# Substitutions in a nanobody directed at a bacterial DNA-binding protein

The target is a DNA-binding protein from Oscillospiraceae: MKDRIFAEYPDVVSAKELQTMLHIGRNTAYSLLKSGAVSNIRIGKKYIIPKASVEEFLRLRTASKSGTMEPSDEAAESPERSK

The starting nanobody, numbered sequentially along its chain, is: QVQLVESGGGLAKPGGSLRLSCVATGTFSREIGMGWYRQAPGKDRELVAEIWVTGHIIYADSVKGRFTISRDDAKNAVYLQMSDLKSEDTAVYYCNIDVLRRKGGPFDEKSYWGQGTRVTVSS

The two are predicted to dock like this:
């Protein structure tokens, strides 16, 4: 089942394909690449992005939301980041 | 701001069914996942089901074949149809929306959570 995600994409994708895959804009896509949240290799101006890295990014965010949660008057655990 | 309102929890007998609903109010973009998590007393919060922005769906092994997640983009809603309920499904169920934000530079992320709706399965 999971092996069908991104089936229409090659094993290595471009930054533009990343935008399409995640329904995000250019600035957000480049932020993910520069931060390393989506694993990649940069050669000159080109990003080499394994399709598997994009799936792993999604999987890791899902996994990060499991764990012990303490009841409280505030969030049991402060959000890592908040705007 | 985004607020999530869950409904549909309650008491069920083993083998029964319930349908959870979660409606988001407010405007958000760049959501990468919407789903349900649950926490039973004394246990860790665990994934139940999530729909990724790609349309791909992840289920916990313990609920595969019994629970179905769906979304309605027009209503900003996500649903969990629970069938063949078991006592081990007893928990508080939380709706979650996970978004990406950009904060002047590197990306940022934000998770929104509902207040929870209790599901109790007992004879």
């Amino acid at each position: 089942m999971k092996d069908r995600i991104f089936a229409e994409y090659p094993d290595v994708v471009s930054a533009k394909e990343l935008q399409t895959m995640l329904h995000i804009g250019r600035n957000t896509a480049y932020s993910l690449l520069k931060s390393g949240a989506v694993s990649n290799i940069r050669i000159g101006k080109k990003y080499i992005i394994p399709k598997a890295s994009v799936e792993e990014f999604l999987r890791l965010r899902t996994a990060s939301k499991s764990g012990t949660m303490e009841p409280s008057d505030e969030a049991a655990e402060s959000p890592e980041r908040s705007k | 701001q985004v607020q999530l309102v869950e409904s549909g929890g309650g008491l069920a007998k083993p083998g029964g069914s319930l349908r959870l609903s979660c409606v988001a109010t407010g405007t958000f973009s760049r959501e990468i996942g919407m789903g349900w998590y649950r926490q039973a007393p004394g246990k860790d919060r665990e994934l139940v089901a999530e729909i990724w922005v790609t349309g791909h769906i992840i289920y916990a092994d313990s609920v595969k074949g019994r629970f179905t997640i769906s979304r309605d983009d027009a209503k900003n809603a996500v649903y969990l149809q629970m069938s063949d309920l078991k006592s081990e499904d007893t928990a508080v169920y939380y709706c979650n929306i996970d978004v990406l934000r950009r904060k002047g530079g590197p990306f940022d992320e934000k998770s929104y959570w509902g207040q929870g709706t209790r599901v109790t399965v007992s004879s």

All structures and changes in binding described here are computed predictions, not measurements.

## Trial 1

With R101Y, R102N and E109Y in CDR3, the complex is predicted to be less stable. Tyr109 gains packing against target Arg61 and a hydrogen bond to Ser64, while binder positions 101 and 102 stay peripheral. The added contacts do not explain the decline. The starting design remains the template, the best design so far.

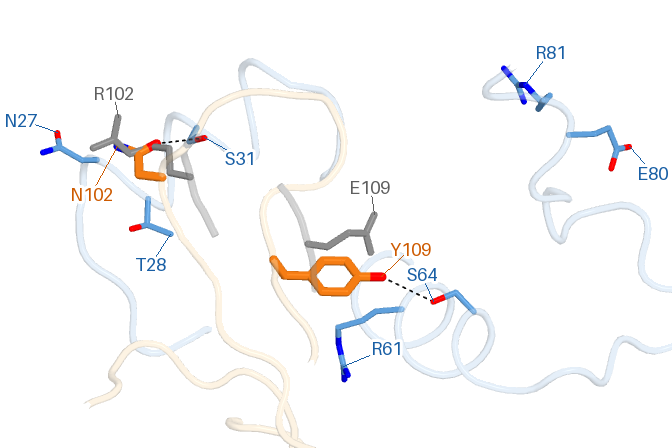
E109Y and R102N near target Asn27, Ser31, Arg61 and Ser64, with old side chains gray, new ones orange and target residues blue. Here and below, any dashes link polar atoms that lie close in one sampled model; the text goes by what most predictions agree on, which may be fewer bonds.

## Trial 2

Against the template, N96S, L100I and R101K are predicted to give a much poorer binder. Asn96 ordinarily hydrogen-bonds to target Lys65, and binder Leu100 rests on target Thr28, Leu32 and Phe57. The variant cannot be placed reliably, but serine may be too short to reach the lysine.

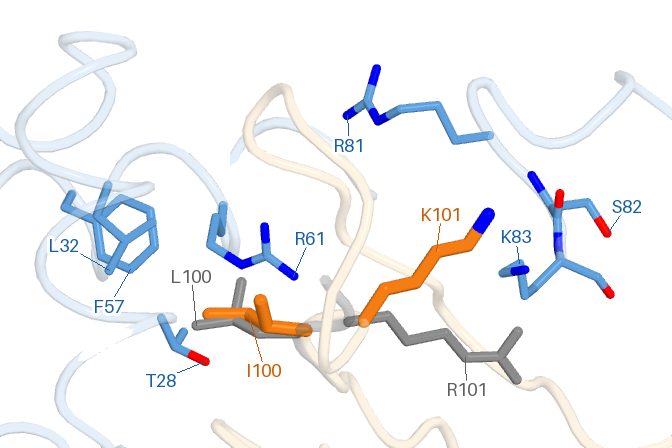
L100I and R101K, overlaid on the template pose, near target Thr28, Leu32 and Phe57.

## Trial 3

The V53Y, T54N and D108Q variant is expected to bind far less tightly than the template. In CDR2, Val53 sits against target Leu22 and His23; tyrosine also reaches Met21 and Leu58. However, the binder shifts, Asn54 only grazes target Phe6, and binder Trp52 loses its hydrogen bond to target Thr62. The larger ring may displace its neighbours.

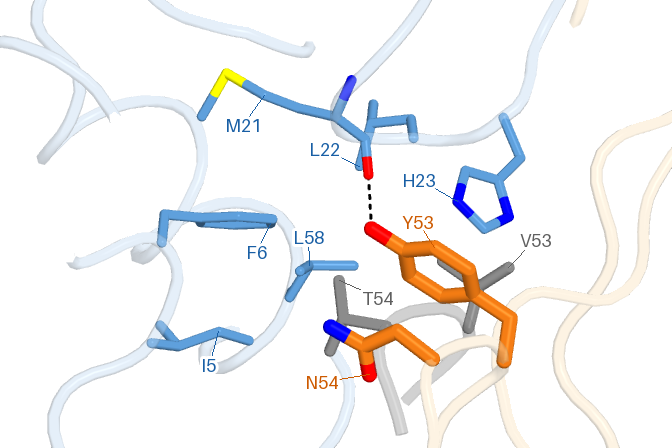
V53Y and T54N near target Phe6, Met21, Leu22 and His23.

## Trial 4

If the binder acquires V53I, D98I and E109P, the modelled complex becomes much less stable. No dependable structure emerges. Binder Asp98 forms salt bridges with target Arg61 and Lys65 in the template, so losing its charge is a plausible cause.

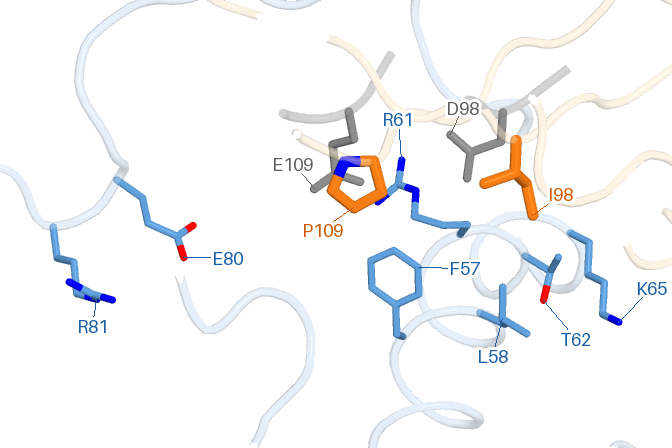
D98I and E109P near target Arg61, Thr62 and Lys65.

## Trial 5

R30D and G105D are predicted to leave the nanobody a poorer binder. Neither original residue has a steady partner. Asp30 only brushes target His23, Ile24 and Thr28, and Asp105 skims target Ser31. The binder shifts, perhaps because the new carboxylates approach the surface without finding hydrogen bonds.

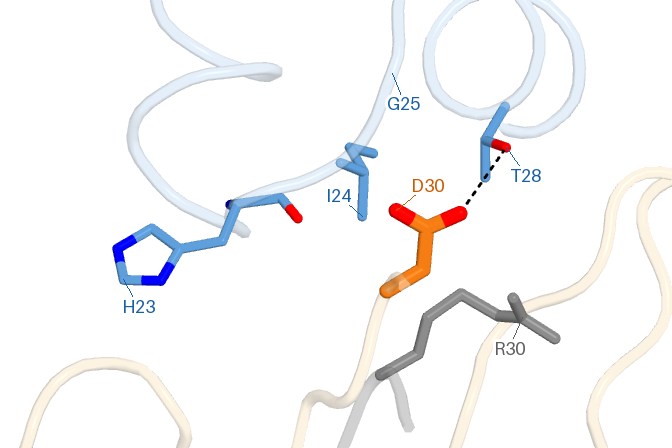
R30D near target His23, Ile24, Gly25 and Thr28.

## Trial 6

The G105P, F107Y and E109D variant is computed to bind far more weakly. Of the replaced residues, only Phe107 contacts the target, at Leu32. Its added hydroxyl or the rigid proline could disturb CDR3, although the variant's placement is uncertain.

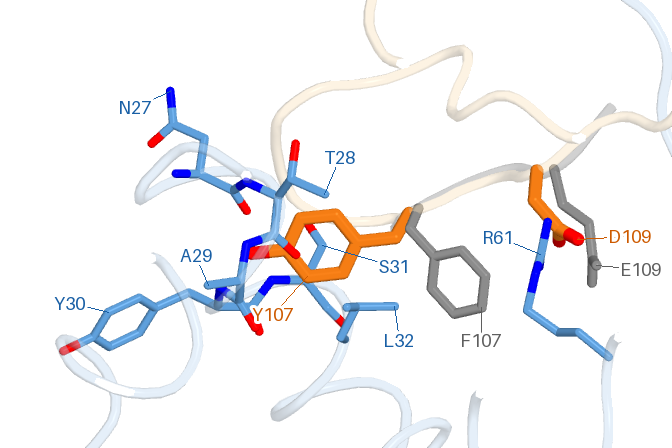
F107Y and E109D, overlaid on the template pose, near target Ser31, Leu32 and Arg61.

## Trial 7

With I32M, R101E and E109Q, predicted stability falls sharply. In CDR1, Ile32 lies against target Phe57, Leu58 and Arg61, whereas the other two positions lack steady contacts. Flexible methionine may fit this patch less well, but there is no reliable structure to confirm it.

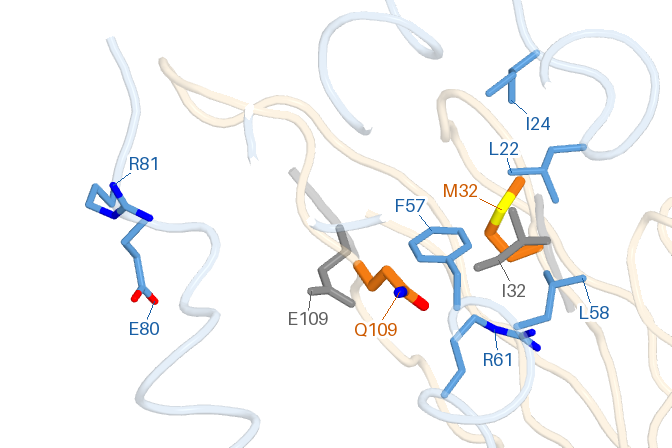
I32M and E109Q near target Phe57, Leu58 and Arg61.

## Trial 8

Relative to the template, E50G and R102Y are expected to make a much poorer binder. Its orientation is unresolved. Glycine cannot supply Glu50's hydrogen bond to target Thr62 or salt bridge to Lys65, which probably matters more than replacing the binder's peripheral Arg102.

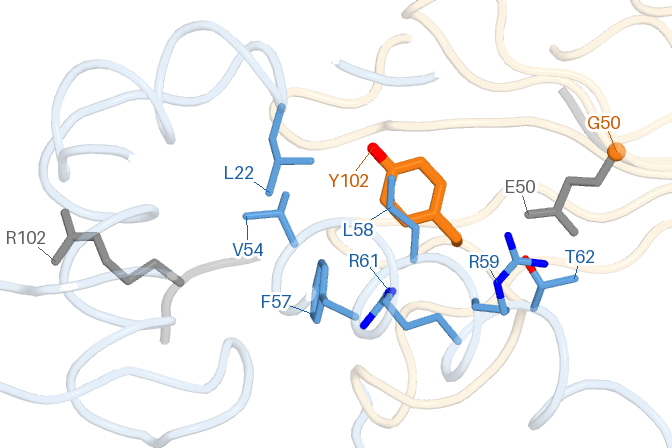
R102Y and E50G, overlaid on the template pose, near target Leu58, Arg61 and Thr62.

## Trial 9

The R30E, F107H and E109N variant is predicted to bind more tightly than the template. Unlike arginine, Glu30 packs against target Ile24 and Thr28 and hydrogen-bonds to Thr28 and the Gly25 backbone. Its extra methylene may provide reach that aspartate lacks in trial 5.

Binder Asn109 and Leu100 gain contact with target Arg61, while His107 gives up the contact with target Leu32. No substitution can be credited alone, and all three enter the template.

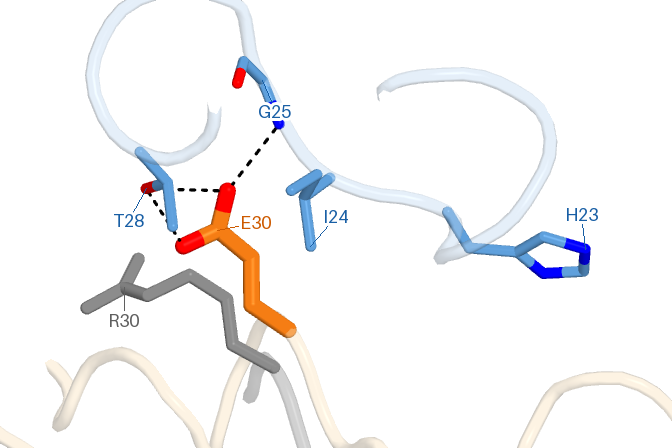
R30E near target His23, Ile24, Gly25 and Thr28.

## Trial 10

Adding I32Y, E50L and L100E makes the modelled complex far less stable. No clear binding mode emerges. Tyrosine may crowd target Phe57 and Leu58, leucine cannot form a salt bridge with target Lys65, and Glu100 brings charge to a partly hydrophobic surface.

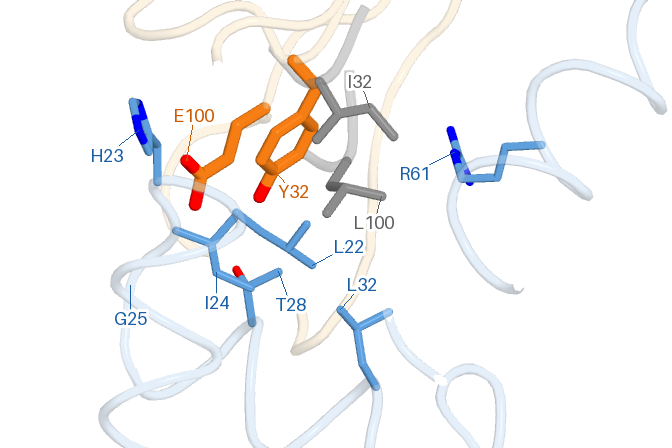
L100E and I32Y, overlaid on the template pose, near target Thr28, Leu32 and Arg61.

## Trial 11

I32T and N96D are predicted to yield a much poorer binder. The geometry is uncertain, but threonine offers target Phe57 and Leu58 less nonpolar surface. Asp96 could in principle pair with target Lys65, yet may repel binder Glu50 and Asp98, which already do so.

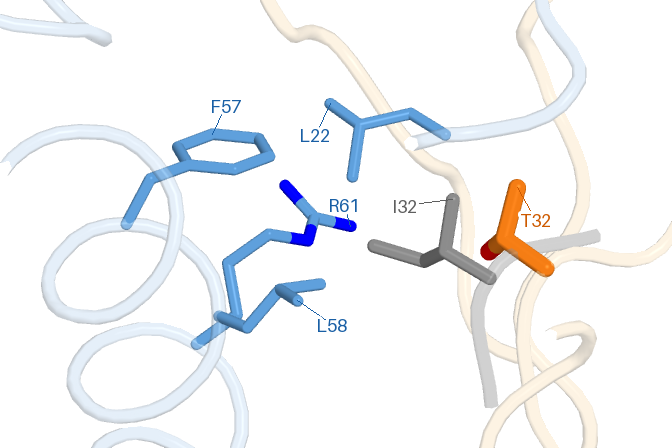
I32T, overlaid on the template pose, near target Phe57, Leu58 and Arg61.

## Trial 12

The W52R and N96S variant is expected to bind far less tightly. It has no trustworthy placement. Binder Trp52 spans target Ile5, Leu58 and Arg59 and hydrogen-bonds to Thr62; arginine would replace that broad ring with a positive charge beside Arg59. Serine again risks the hydrogen bond to target Lys65.

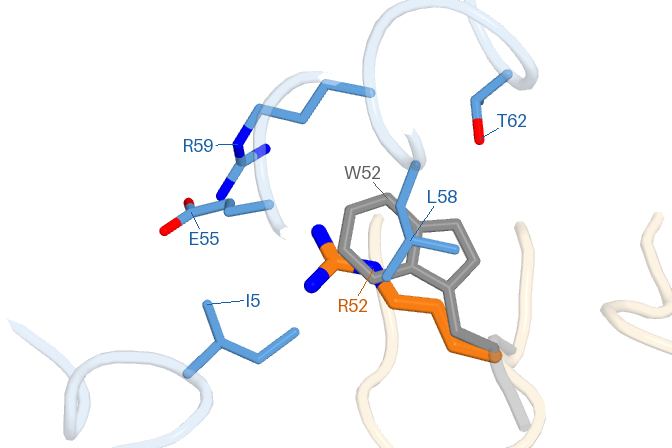
W52R, overlaid on the template pose, near target Ile5, Leu58, Arg59 and Thr62.

## Trial 13

Once the binder acquires H56Q and L100P, the complex is predicted to be more stable. Gln56 keeps histidine's contact with target Ile5. Pro100 retains target Thr28 but loses Phe57 and Arg61, and binder Glu50 releases target Thr62. These contacts do not explain the gain, although proline might stiffen CDR3 favorably. Both substitutions join the template.

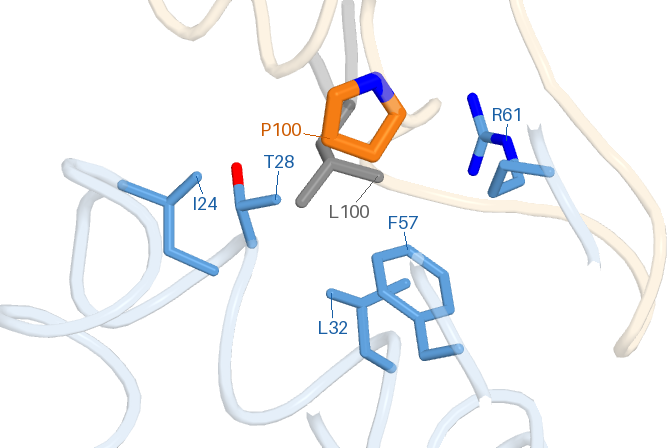
L100P, with the earlier binder overlaid on the new pose, near target Thr28, Phe57 and Arg61.

## Trial 14

Against this template, V53A and S111N are computed to give a much poorer binder. Alanine loses valine's contact with target Leu22 and scarcely reaches His23. Although Asn111 meets target Lys65, the binder shifts, separating its Trp52 from target Ile5 and its Thr54 from target Phe6. Valine's bulk may help seat CDR2.

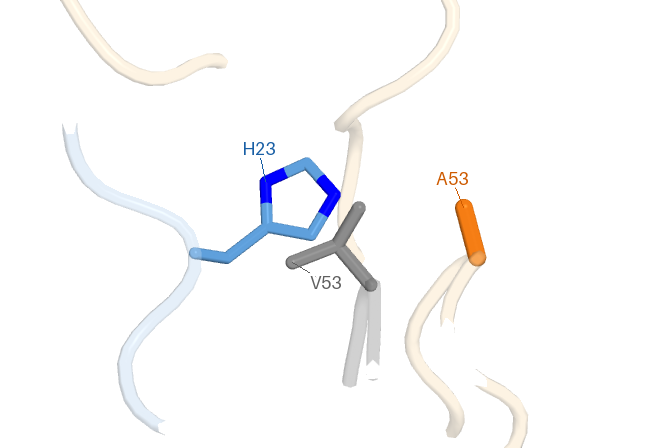
V53A, with the earlier binder overlaid on the new pose, near target His23.

## Trial 15

The V53F, R102L and N109E variant is predicted to bind far more weakly. Phe53 adds contact with target Met21, Glu109 gains a salt bridge to target Arg61, and Leu102 stays marginal. The binder nevertheless shifts, as with Tyr53, suggesting that an aromatic ring is too large here.

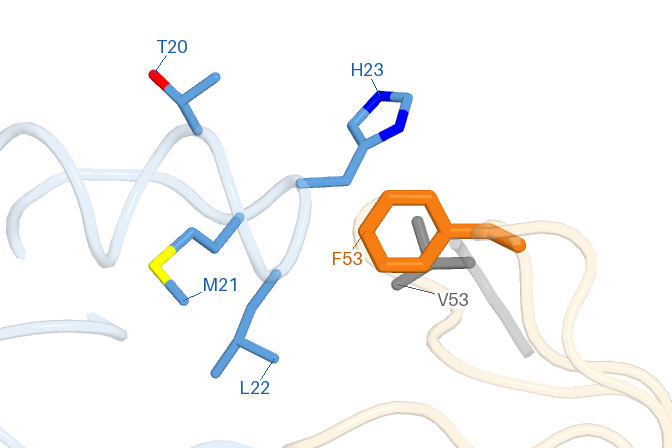
V53F near target Met21, Leu22 and His23.

## Trial 16

With K103S, G105Y and Y112W, the complex is expected to be much less stable. Of these CDR3 residues, only Lys103 even grazes the target, at Ser31, so contacts explain little. The variant cannot be positioned with confidence; replacing glycine may restrict the loop.

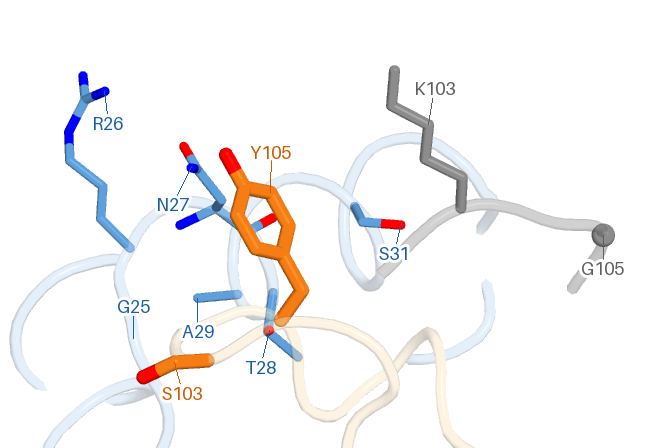
G105Y and K103S, overlaid on the template pose, near target Asn27, Thr28 and Ser31.

## Trial 17

F28Y, R102Q and P106L are predicted to produce a far poorer binder. Binder Phe28 and Pro106 have no lasting target contacts, and Arg102 only skims target Thr28 and Ser31. Altered loop shape is possible, but without a reliable structure the cause remains open.

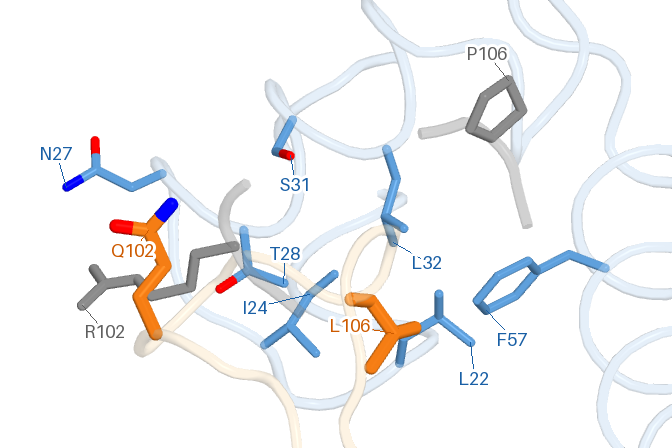
P106L and R102Q, overlaid on the template pose, near target Asn27, Thr28 and Ser31.

## Trial 18

The Q56S and S111R variant is computed to bind much less tightly. Its arrangement is uncertain. Serine may lose glutamine's contact with target Ile5, while Arg111 would bring positive charge near target Lys65.

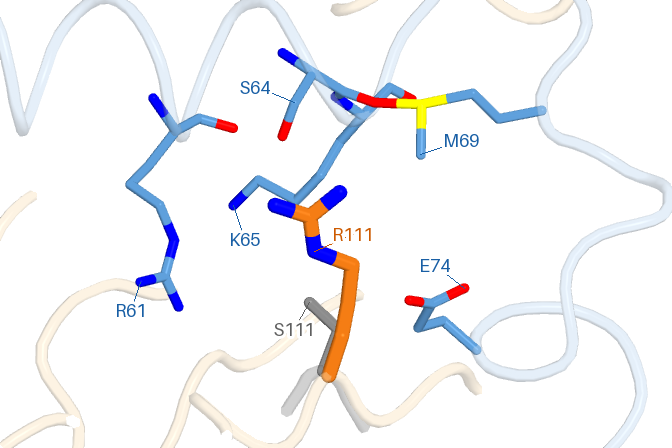
S111R, overlaid on the template pose, near target Arg61, Lys65 and Glu74.

## What the predictions favor

The best design is that of trial 13, carrying R30E, H56Q, L100P, F107H and E109N. Its interface is modelled with confidence, and it is predicted to bind far better than the starting nanobody.

Its sequence is: QVQLVESGGGLAKPGGSLRLSCVATGTFSEEIGMGWYRQAPGKDRELVAEIWVTGQIIYADSVKGRFTISRDDAKNAVYLQMSDLKSEDTAVYYCNIDVPRRKGGPHDNKSYWGQGTRVTVSS

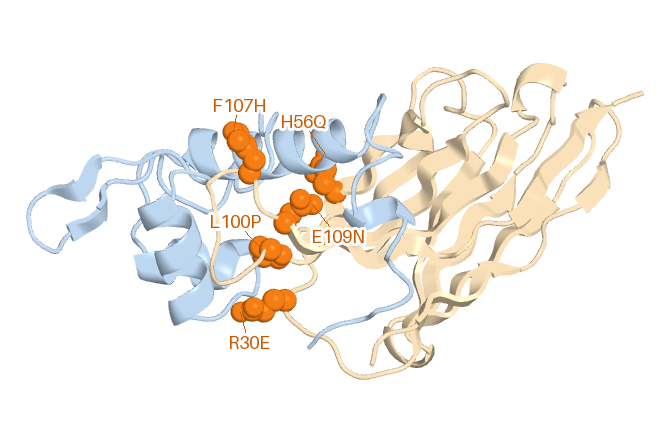
The final complex, with the target pale blue, the binder pale orange and side chains that differ from the start as orange spheres.

The predictions favor acidic and polar partners for the target's basic residues. Binder Glu50, Asn96 and Asp98 converge on target Lys65, and Asp98 also pairs with target Arg61. The binder's framework residues Tyr37, Arg45 and Leu47, never varied, hydrogen-bond to the target backbone between Thr62 and Gly67.

Nonpolar packing comes from binder Ile32 on target Phe57 and Leu58, binder Trp52 on target Ile5 and Leu58, and a compact binder Val53 on target Leu22 and His23. Around target Thr28, the favored design offers a hydrogen-bonding glutamate at position 30 and proline at 100.

Because substitutions always come in groups, individual preferences are inferences. With that caution, the predictions argue against removing the binder's acids at 50 and 98, replacing Ile32, Trp52 or Asn96, placing alanine or an aromatic ring at 53, and assuming that loop residues without contacts, such as Gly105 and Pro106, can change freely.